The target was mRNA interferase, with the sequence: MDYQWNIFWADLNPVKGSEQAGIRPVLVVSEEAVNQALPIVTVLCITSLKPGRKIYPIEVMLTPEDSHLPQSSIVMAHQVRSISKDRLTGKCGYIDNDVCKEKIKNVIRLYLDLL

The starting antibody Fv, numbered sequentially along each chain, was: VH: QVQLVQSGAEVKKPGASVKVSCKAFGYTFTEYYIHWVRQAPGQGLEWVGWILIGSGKTNYAQKFQGRVTMTRDTSISTAYMELSRLRSDDTAVYYCARPEWDSERQEFSVYWGQGTMVTVSS VL: DIQMTQSPSSVSASVGDRVTIACRASQSIDINLNWYQQRPGKAPQLLIYAARYRPSGVPSRFSGSGSGTDFTLTINSLQPEDFATYYCQQLEGMIMTFGGGTKLEIK

Predicted structure:
């Protein structure tokens, strides 16, 4: 099973403070050879797009065609987490567009202060 | 609050066409799929297809290819399904449905229209 | 095309019984399976999503399980309001495929 660039339902309970909580879609961004070797993956949380929601520079808006989710959504680089694969409960979407992947890589670079 | 309101019941003769509408309230119409699902009397649910409202892209179940057309008018937040060359076995309730993952409720949901009865009889 | 096979087609049970309904996909759908309850004359209502999660307002006596090709809906301690038809439905690739339904009749 490939993890990278796939979107999974994840159980993120319990959480602390302003961390994203509950059952939600998450995008696996960690490199696939590492994903296959370790019991953890690194994900970005996804939230639904609501009217009036501002898209910050560390976020990418995903259309339903980008994500294969039922509606437009936002992937958030500041909601990056390393989680046990056991928290992934099943695939619910994916990203197969290279332009979209590159946008997501760029907001990770920006958020983590990388070149 | 999210609501899908469908057009009223229709009676048609074999060979005619029918166009069912689904008016959306309470959300940004262009950001979602709308699915169409039918149910013949006493029978199960059958997927007809979907329309992605923003782009107008469609996907139809193979059984309906060549007979179904899904469209929308974004100025009035209304989706349409037209079925042509009607047969008696097209008699069914036709539903529109909108799947959603809601970040505030942190759950998946599906909103359904009330259904539109289409009767095809000679 | 994915086909969904649902069994049994009907079941009669008493209030308080445990009822189990099975659904099988013709190929793996991971956990992308929903369960719906439909009362006569009404649109379907989502009961379980992603094989096992209950939306708000669904009683805890409803539970789902399974992954891959084989799925179950369990109703513990059947109540009179549970008289309805139950459908499984896959949503992989934004295609909805329904099982044939299970009519639950209360004795």
């Amino acid at each position: 099973m490939d993890y990278q660039w796939n979107i999974f339902w994840a159980d993120l309970n319990p959480v602390k403070g302003s961390e994203q909580a509950g059952i939600r879609p998450v995008l696996v961004v960690s490199e696939e050879a590492v994903n296959q070797a370790l019991p953890i993956v690194t994900v970005l949380c996804i939230t639904s797009l609501k009217p009036g929601r501002k898209i910050y520079p560390i976020e990418v808006m995903l259309t339903p065609e980008d994500s294969h989710l039922p509606q437009s959504s936002i992937v958030m680089a500041h909601q990056v987490r390393s989680i046990s694969k056991d928290r992934l409960t099943g695939k619910c979407g994916y990203i197969d567009n290279d332009v979209c992947k590159e946008k997501i890589k760029n907001v990770i670079r920006l958020y983590l202060d990388l070149l | 609050q999210v609501q899908l309101v469908q057009s009223g019941a229709e009676v048609k003769k074999p060979g005619a066409s029918v166009k069912v509408s689904c008016k959306a309230f309470g959300y940004t119409f262009t950001e979602y799929y709308i699915h169409w699902v039918r149910q013949a009397p006493g029978q199960g649910l059958e997927w007809v297809g979907w329309i992605l409202i923003g782009s107008g892209k469609t996907n139809y179940a193979q059984k309906f290819q060549g007979r179904v057309t899904m469209t929308r008018d974004t100025s009035i937040s209304t989706a349409y399904m037209e079925l042509s060359r009607l047969r008696s076995d097209d008699t069914a309730v036709y539903y529109c449905a909108r799947p959603e993952w809601d970040s505030e409720r942190q759950e998946f949901s599906v909103y359904w229209g009330q259904g539109t009865m289409v009767t095809v009889s000679s | 095309d994915i086909q969904m096979t649902q069994s049994p087609s009907s079941v009669s049970a008493s209030v308080g019984d445990r009822v189990t309904i099975a659904c099988r996909a013709s190929q793996s759908i991971d956990i992308n399976l929903n369960w719906y309850q439909q009362r006569p004359g009404k649109a379907p209502q989502l009961l379980i999503y992603a094989a096992r999660y209950r939306p708000s307002g669904v009683p805890s006596r409803f539970s789902g399980s399974g992954s891959g090709t084989d799925f179950t809906l369990t109703i513990n301690s059947l109540q009179p309001e549970d008289f309805a038809t139950y459908y499984c439905q896959q949503l992989e690739g934004m295609i909805m495929t329904f099982g044939g339904g299970t009519k639950l009749e209360i004795k």

All structures and binding effects here were computed, and only experiments could confirm them.

The VH Gln106Glu substitution left predicted affinity about level with the starting design, which remained the reference. The glutamine had hydrogen-bonded to the backbone of target Gly22, whereas the glutamate simply rested against that residue, suggesting that the bond contributed little.

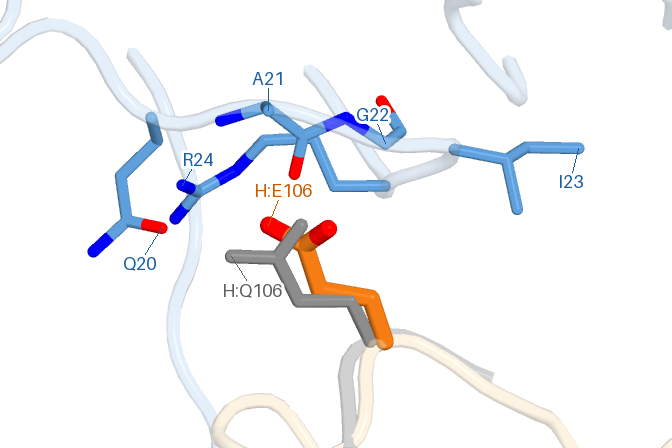
VH Gln106Glu near target Gly22, Ile23 and Arg24, with the old side chain gray, the new one orange and target residues blue. The close-ups each come from a single predicted structure, whose polar contacts are dashed; some don't hold up in repeat predictions, and the text doesn't count them.

In the mutant combining VH Leu52Phe and Gln106Phe, predicted binding was far weaker than in the reference, and both were discarded. VH Leu52 had lain against target Pro64 and Glu65, and VH Gln106 had bonded to target Gly22. The mutant could not be placed reliably on the target, so no new contacts could explain the loss.

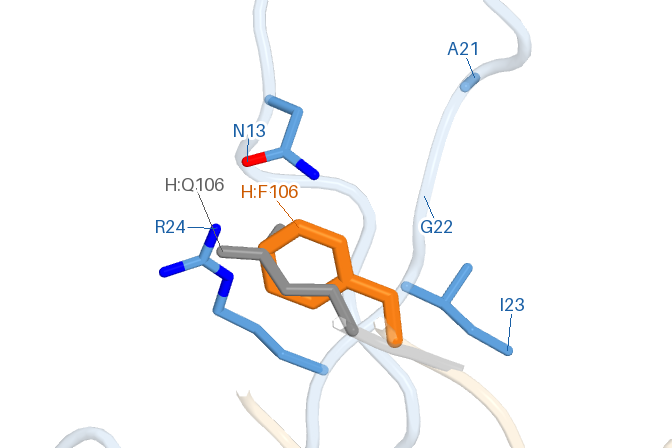
VH Gln106Phe near target Asn13, Gly22 and Arg24.

With VL Asp30Ile and Leu33Ile, predicted affinity was greatly raised, and this mutant became the reference. VL Asp30 had touched target Gly90 and hydrogen-bonded to the Lys91 backbone. The isoleucine replacing it nestled among target Met1, Tyr3, Phe8, Leu88, Thr89 and Gly90, with a main-chain bond to Lys91. That largely nonpolar patch plausibly suited a hydrocarbon better than a charge. VL residue 33 made no lasting contact in either form. Elsewhere, VH Tyr33, Pro99 and Ser103 gained contacts, while VH Glu31 lost its hold on target Ser72.

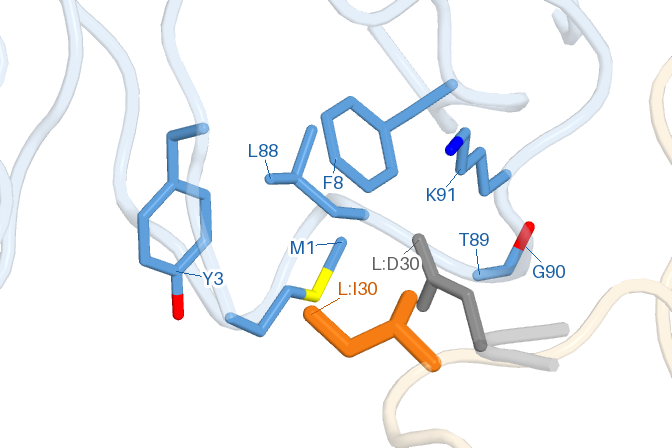
VL Asp30Ile near target Met1, Tyr3, Phe8 and Leu88, with the old binder laid onto the new pose.

A mutant carrying VH Asp102Tyr and Phe108Val with VL Ile29Tyr and Tyr53Met had lower predicted affinity and was set aside. VH residue 102 lost its salt bridge to target Lys50, and VL Met53 reached target Ile23 but not Thr89. VH Val108 still met target Trp9. The losses may have outweighed new contacts from VL Tyr29 to target Met1 and VL Arg52 to target Asp11.

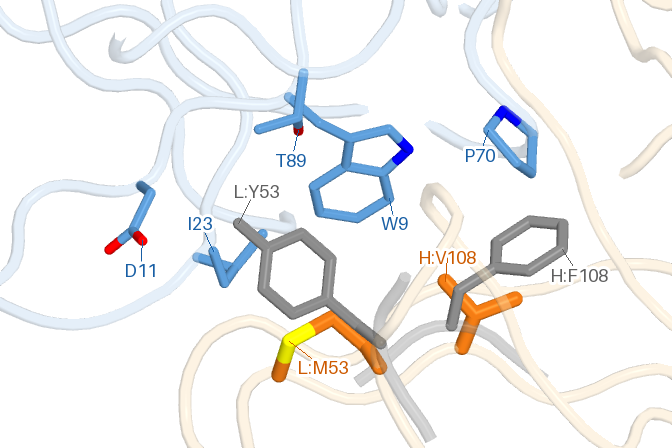
VL Tyr53Met and VH Phe108Val near target Trp9, Ile23 and Thr89.

VL Tyr53Phe made essentially no difference to modelled binding, so the reference stood. Both rings lay against target Ile23 and Thr89, implying that the hydroxyl was dispensable.

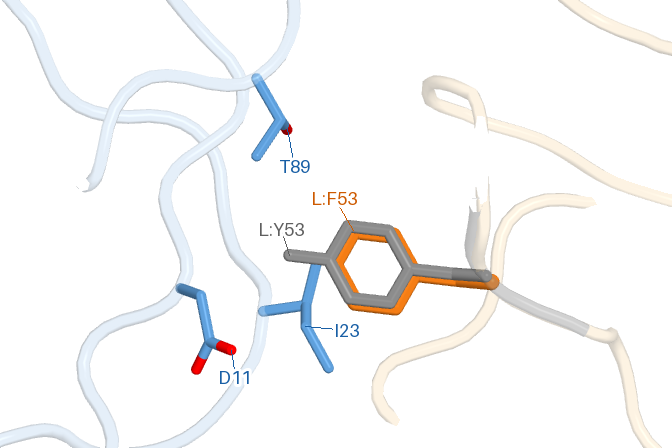
VL Tyr53Phe near target Asp11, Ile23 and Thr89.

Together, VH Gln106Glu and VL Ile30Asp hindered predicted binding and were not kept. The glutamate gained a hydrogen bond to target Asn13 and a salt bridge to target Arg24, but the aspartate gave up most of the nonpolar patch, retaining only target Gly90 and Lys91. Since VH Gln106Glu had been neutral in the starting design, losing VL Ile30 was the likelier cause.

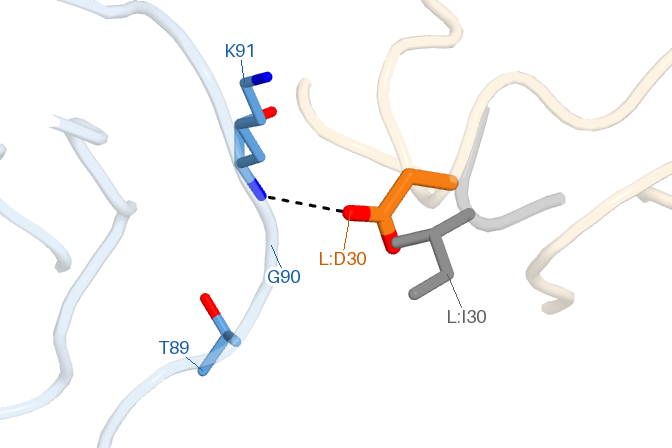
VL Ile30Asp near target Thr89, Gly90 and Lys91, with the old binder laid onto the new pose.

The paired VH Glu100Val and Phe108Met substitutions decreased computed affinity, leaving the reference in place. VH residue 100 only grazed target Pro70 and Gln71 in either form, and the methionine met target Trp9 as the phenylalanine had. An aromatic partner may have suited that tryptophan better, but the contacts offered no clear explanation.

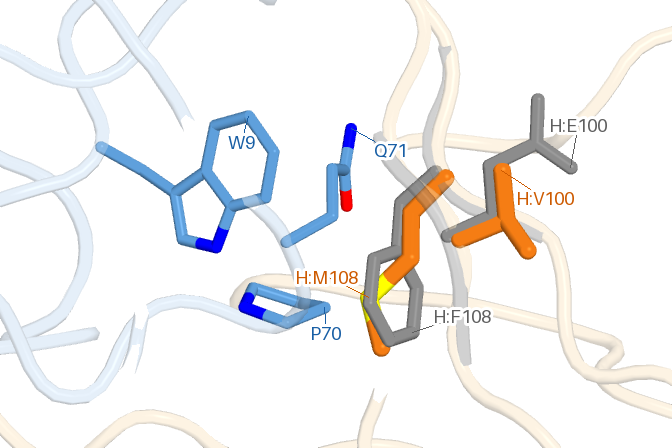
VH Phe108Met and Glu100Val near target Trp9, Pro70 and Gln71.

In the VH Glu31His mutant, predicted binding was weaker than in the reference, so the glutamate stayed. Both residues merely brushed target Pro64, Pro70, Gln71 and Ser72. The substitution removed a negative charge, but the contacts did not account for the decline.

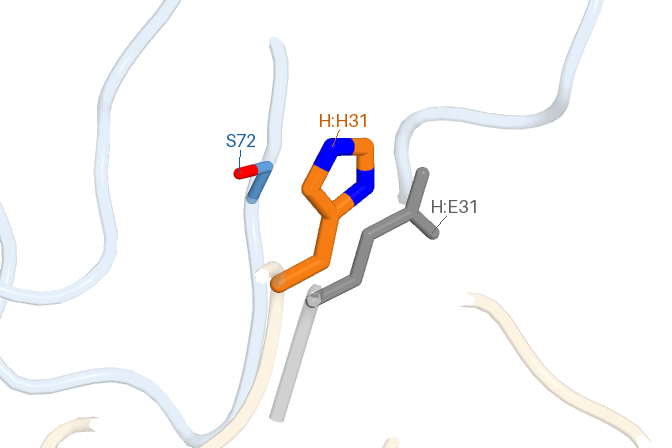
VH Glu31His near target Ser72.

With VH Phe108Leu and VL Ile29Asp, Asn32Asp and Tyr53Phe, expected affinity was lowered, and the set was dropped. VH Leu108 lost steady contact with target Trp9, while VL Asp32 gained packing and a hydrogen bond there. VL Asp29 only skimmed target Met1, as the isoleucine had, and VL Phe53 met target Ile23 without Thr89. VH Trp101 also parted from target Arg24, and VL Ile30 from target Tyr3. No single substitution could be blamed.

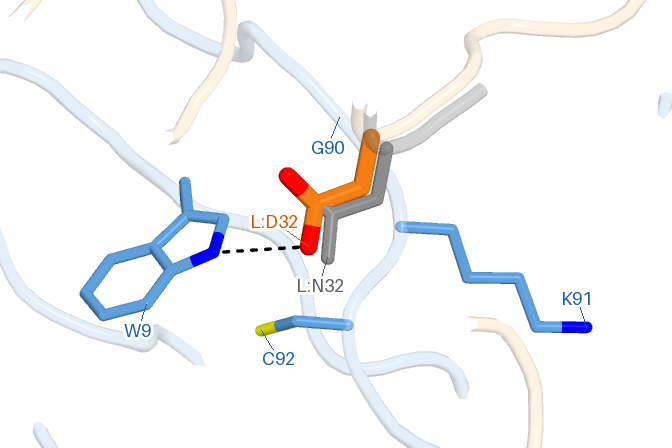
VL Asn32Asp near target Trp9, Gly90 and Lys91.

The VH Ser103Ile mutant had far lower predicted affinity than the reference and was rejected. The serine had hydrogen-bonded to target Thr47 and Ser48, using both its hydroxyl and its backbone. Isoleucine pressed against target Arg24, Pro25, Ile46, Thr47 and Ser48 but made none of those bonds, and VH Trp101 lost contact with target Arg24. Broader packing apparently could not replace a small residue's well-placed hydrogen bonds.

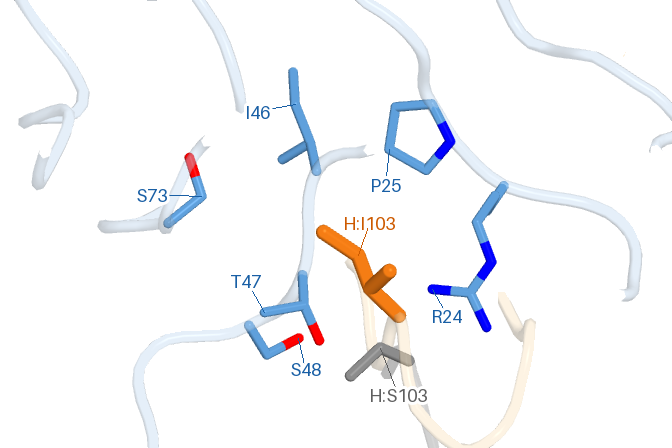
VH Ser103Ile near target Arg24, Pro25, Thr47 and Ser48.

VL Ile29Asp on its own improved predicted binding and gave a new reference. The isoleucine had scarcely reached target Met1, whereas the aspartate settled against it. Closer contact may have helped, although no salt bridge or hydrogen bond explained a preference for aspartate. The same substitution had been part of a losing combination, showing how a group can hide a useful member.

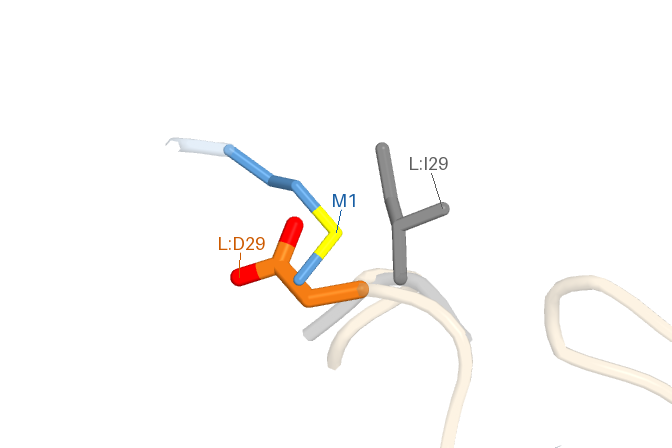
VL Ile29Asp near target Met1.

Combining VH Tyr33Leu and Lys57Ala with VL Asp29Ser and Ala50Met hindered modelled binding, and the reference was retained. VH Leu33 held target Pro70 but lost the tyrosine's packing and hydrogen bond at target Pro64. VL Ser29 let go of target Met1, and VH residue 57 had no stable contact before or after. VL Met50 added target Ile23 to its contact with Trp9, while VH Phe108 lost that tryptophan. Any of these losses could have mattered.

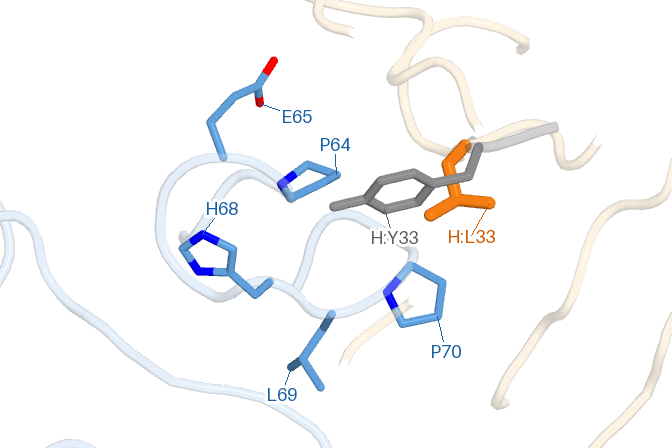
VH Tyr33Leu near target Pro64, Glu65 and Pro70.

Introducing VH Tyr32His and Phe108Tyr with VL Ile31Leu and Tyr49Leu did not appreciably alter predicted affinity, so none was adopted. VH Tyr108 and the framework residue VL Leu49 both preserved contact with target Trp9. VH His32 touched target Gln71 more lightly than the tyrosine had, and VL residue 31 stayed marginal. The result was consistent with either aromatic ring serving at VH position 108.

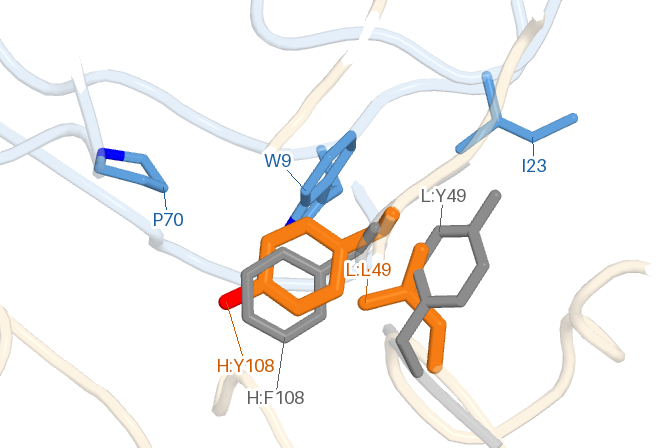
VH Phe108Tyr and VL Tyr49Leu near target Trp9, Ile23 and Pro70.

In the mutant with VH Pro99Leu and Glu104Asp plus VL Ala51Leu and Tyr53Phe, predicted binding was stronger, and all four entered the reference. VL Leu51 sat against target Thr89, which the alanine had hardly reached, and VL Phe53 added target Asp11 to its contacts. Nearby, the VL Ala50 backbone hydrogen-bonded to target Thr89, and VL Arg52 formed a salt bridge with target Asp11. VH Leu99 stayed on target Pro70, while the shorter VH Asp104 lost a salt bridge to target Lys50. A closer fit of CDR-L2 may have outweighed that loss, though the individual effects were not separated.

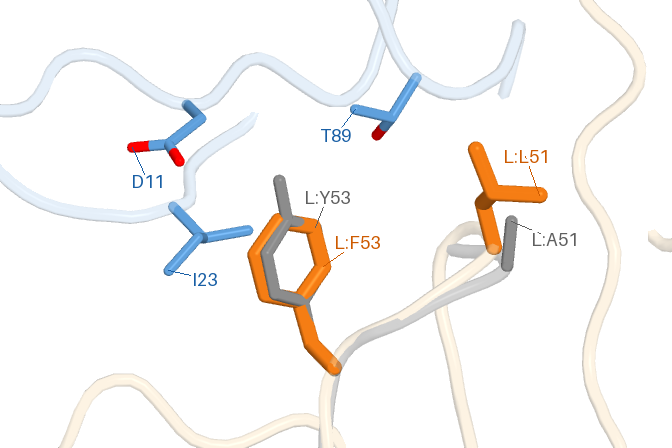
VL Tyr53Phe and Ala51Leu near target Asp11, Ile23 and Thr89.

With VL Asn32Asp and Arg52Ser, computed affinity was lowered, and neither was carried forward. The aspartate gained a hydrogen bond to target Trp9, but the short, uncharged serine could not maintain the salt bridge to target Asp11. Packing of VL Ile30 on target Tyr3 and VL Glu92 on target Lys91 also disappeared. The broken bridge was a plausible cause, but VL Asn32Asp had now appeared in two losing mutants and might have contributed.

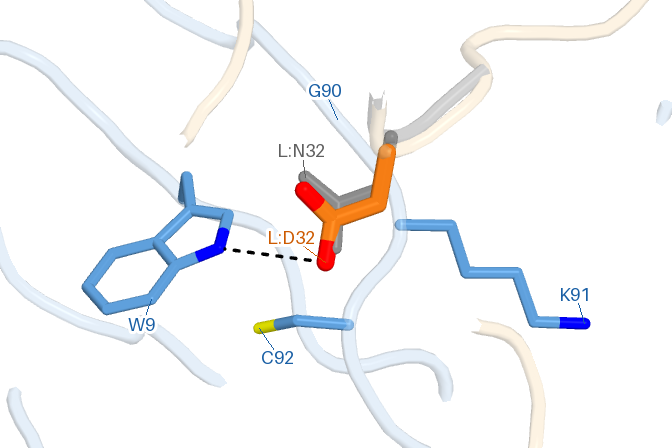
VL Asn32Asp near target Trp9, Gly90 and Cys92.

The mutant pairing VL Ile30Leu with Phe53Tyr had predicted affinity similar to the reference and did not replace it. The leucine kept target Met1, Phe8 and Leu88 and the main-chain bond to Lys91, while losing Tyr3, Thr89 and Gly90. The tyrosine hydrogen-bonded to target Asp11 and stayed on Ile23, but left Thr89. Covering part of the nonpolar patch may have sufficed, or the new bond may have offset the losses.

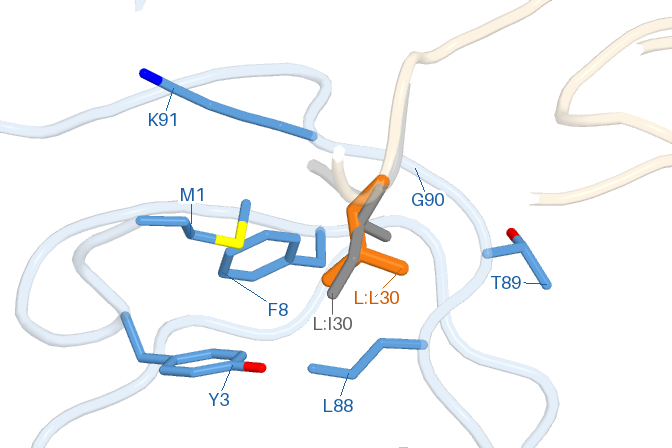
VL Ile30Leu near target Met1, Tyr3, Phe8 and Leu88.

The best design overall, predicted to bind far better than the start and modelled with a confident interface, carried VH Pro99Leu and Glu104Asp with VL Ile29Asp, Asp30Ile, Leu33Ile, Ala51Leu and Tyr53Phe. Its sequence was: VH: QVQLVQSGAEVKKPGASVKVSCKAFGYTFTEYYIHWVRQAPGQGLEWVGWILIGSGKTNYAQKFQGRVTMTRDTSISTAYMELSRLRSDDTAVYYCARLEWDSDRQEFSVYWGQGTMVTVSS VL: DIQMTQSPSSVSASVGDRVTIACRASQSDIININWYQQRPGKAPQLLIYALRFRPSGVPSRFSGSGSGTDFTLTINSLQPEDFATYYCQQLEGMIMTFGGGTKLEIK

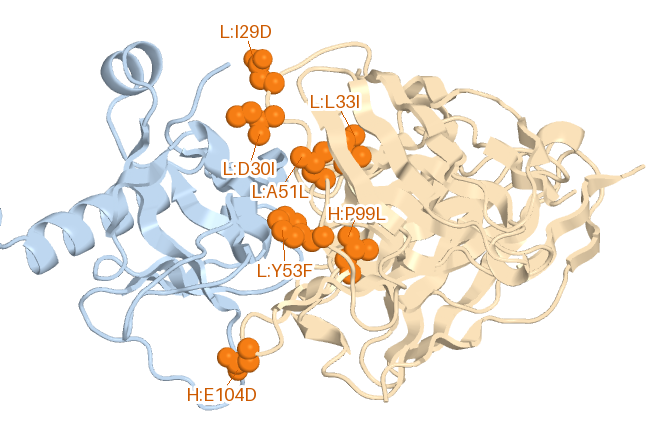
The whole final complex, with the target pale blue, the binder pale orange and side chains that differ from the start as orange spheres.

For this target, the predictions favored an aliphatic residue, isoleucine or leucine, at VL position 30 against target Met1, Phe8 and Leu88, with aspartate beside it at VL position 29. In CDR-H3 they favored the small, hydrogen-bonding VH Ser103 at target Thr47 and Ser48. Nearby VH Trp101 made broad contacts but was never varied.

Support for other preferences came from combined substitutions. These included an aromatic ring at VH position 108 for target Trp9, VH Tyr33 for target Pro64 and Pro70, VL Leu51 for target Thr89, and salt bridges from VH Asp102 to target Lys50 and VL Arg52 to target Asp11. VL position 53 accepted phenylalanine or tyrosine against target Ile23.

The predictions disfavored nonpolar bulk at VH position 103, histidine at VH position 31 and the pair of phenylalanines at VH positions 52 and 106. They also argued against aspartate at VL position 30 and, less certainly, at VL position 32.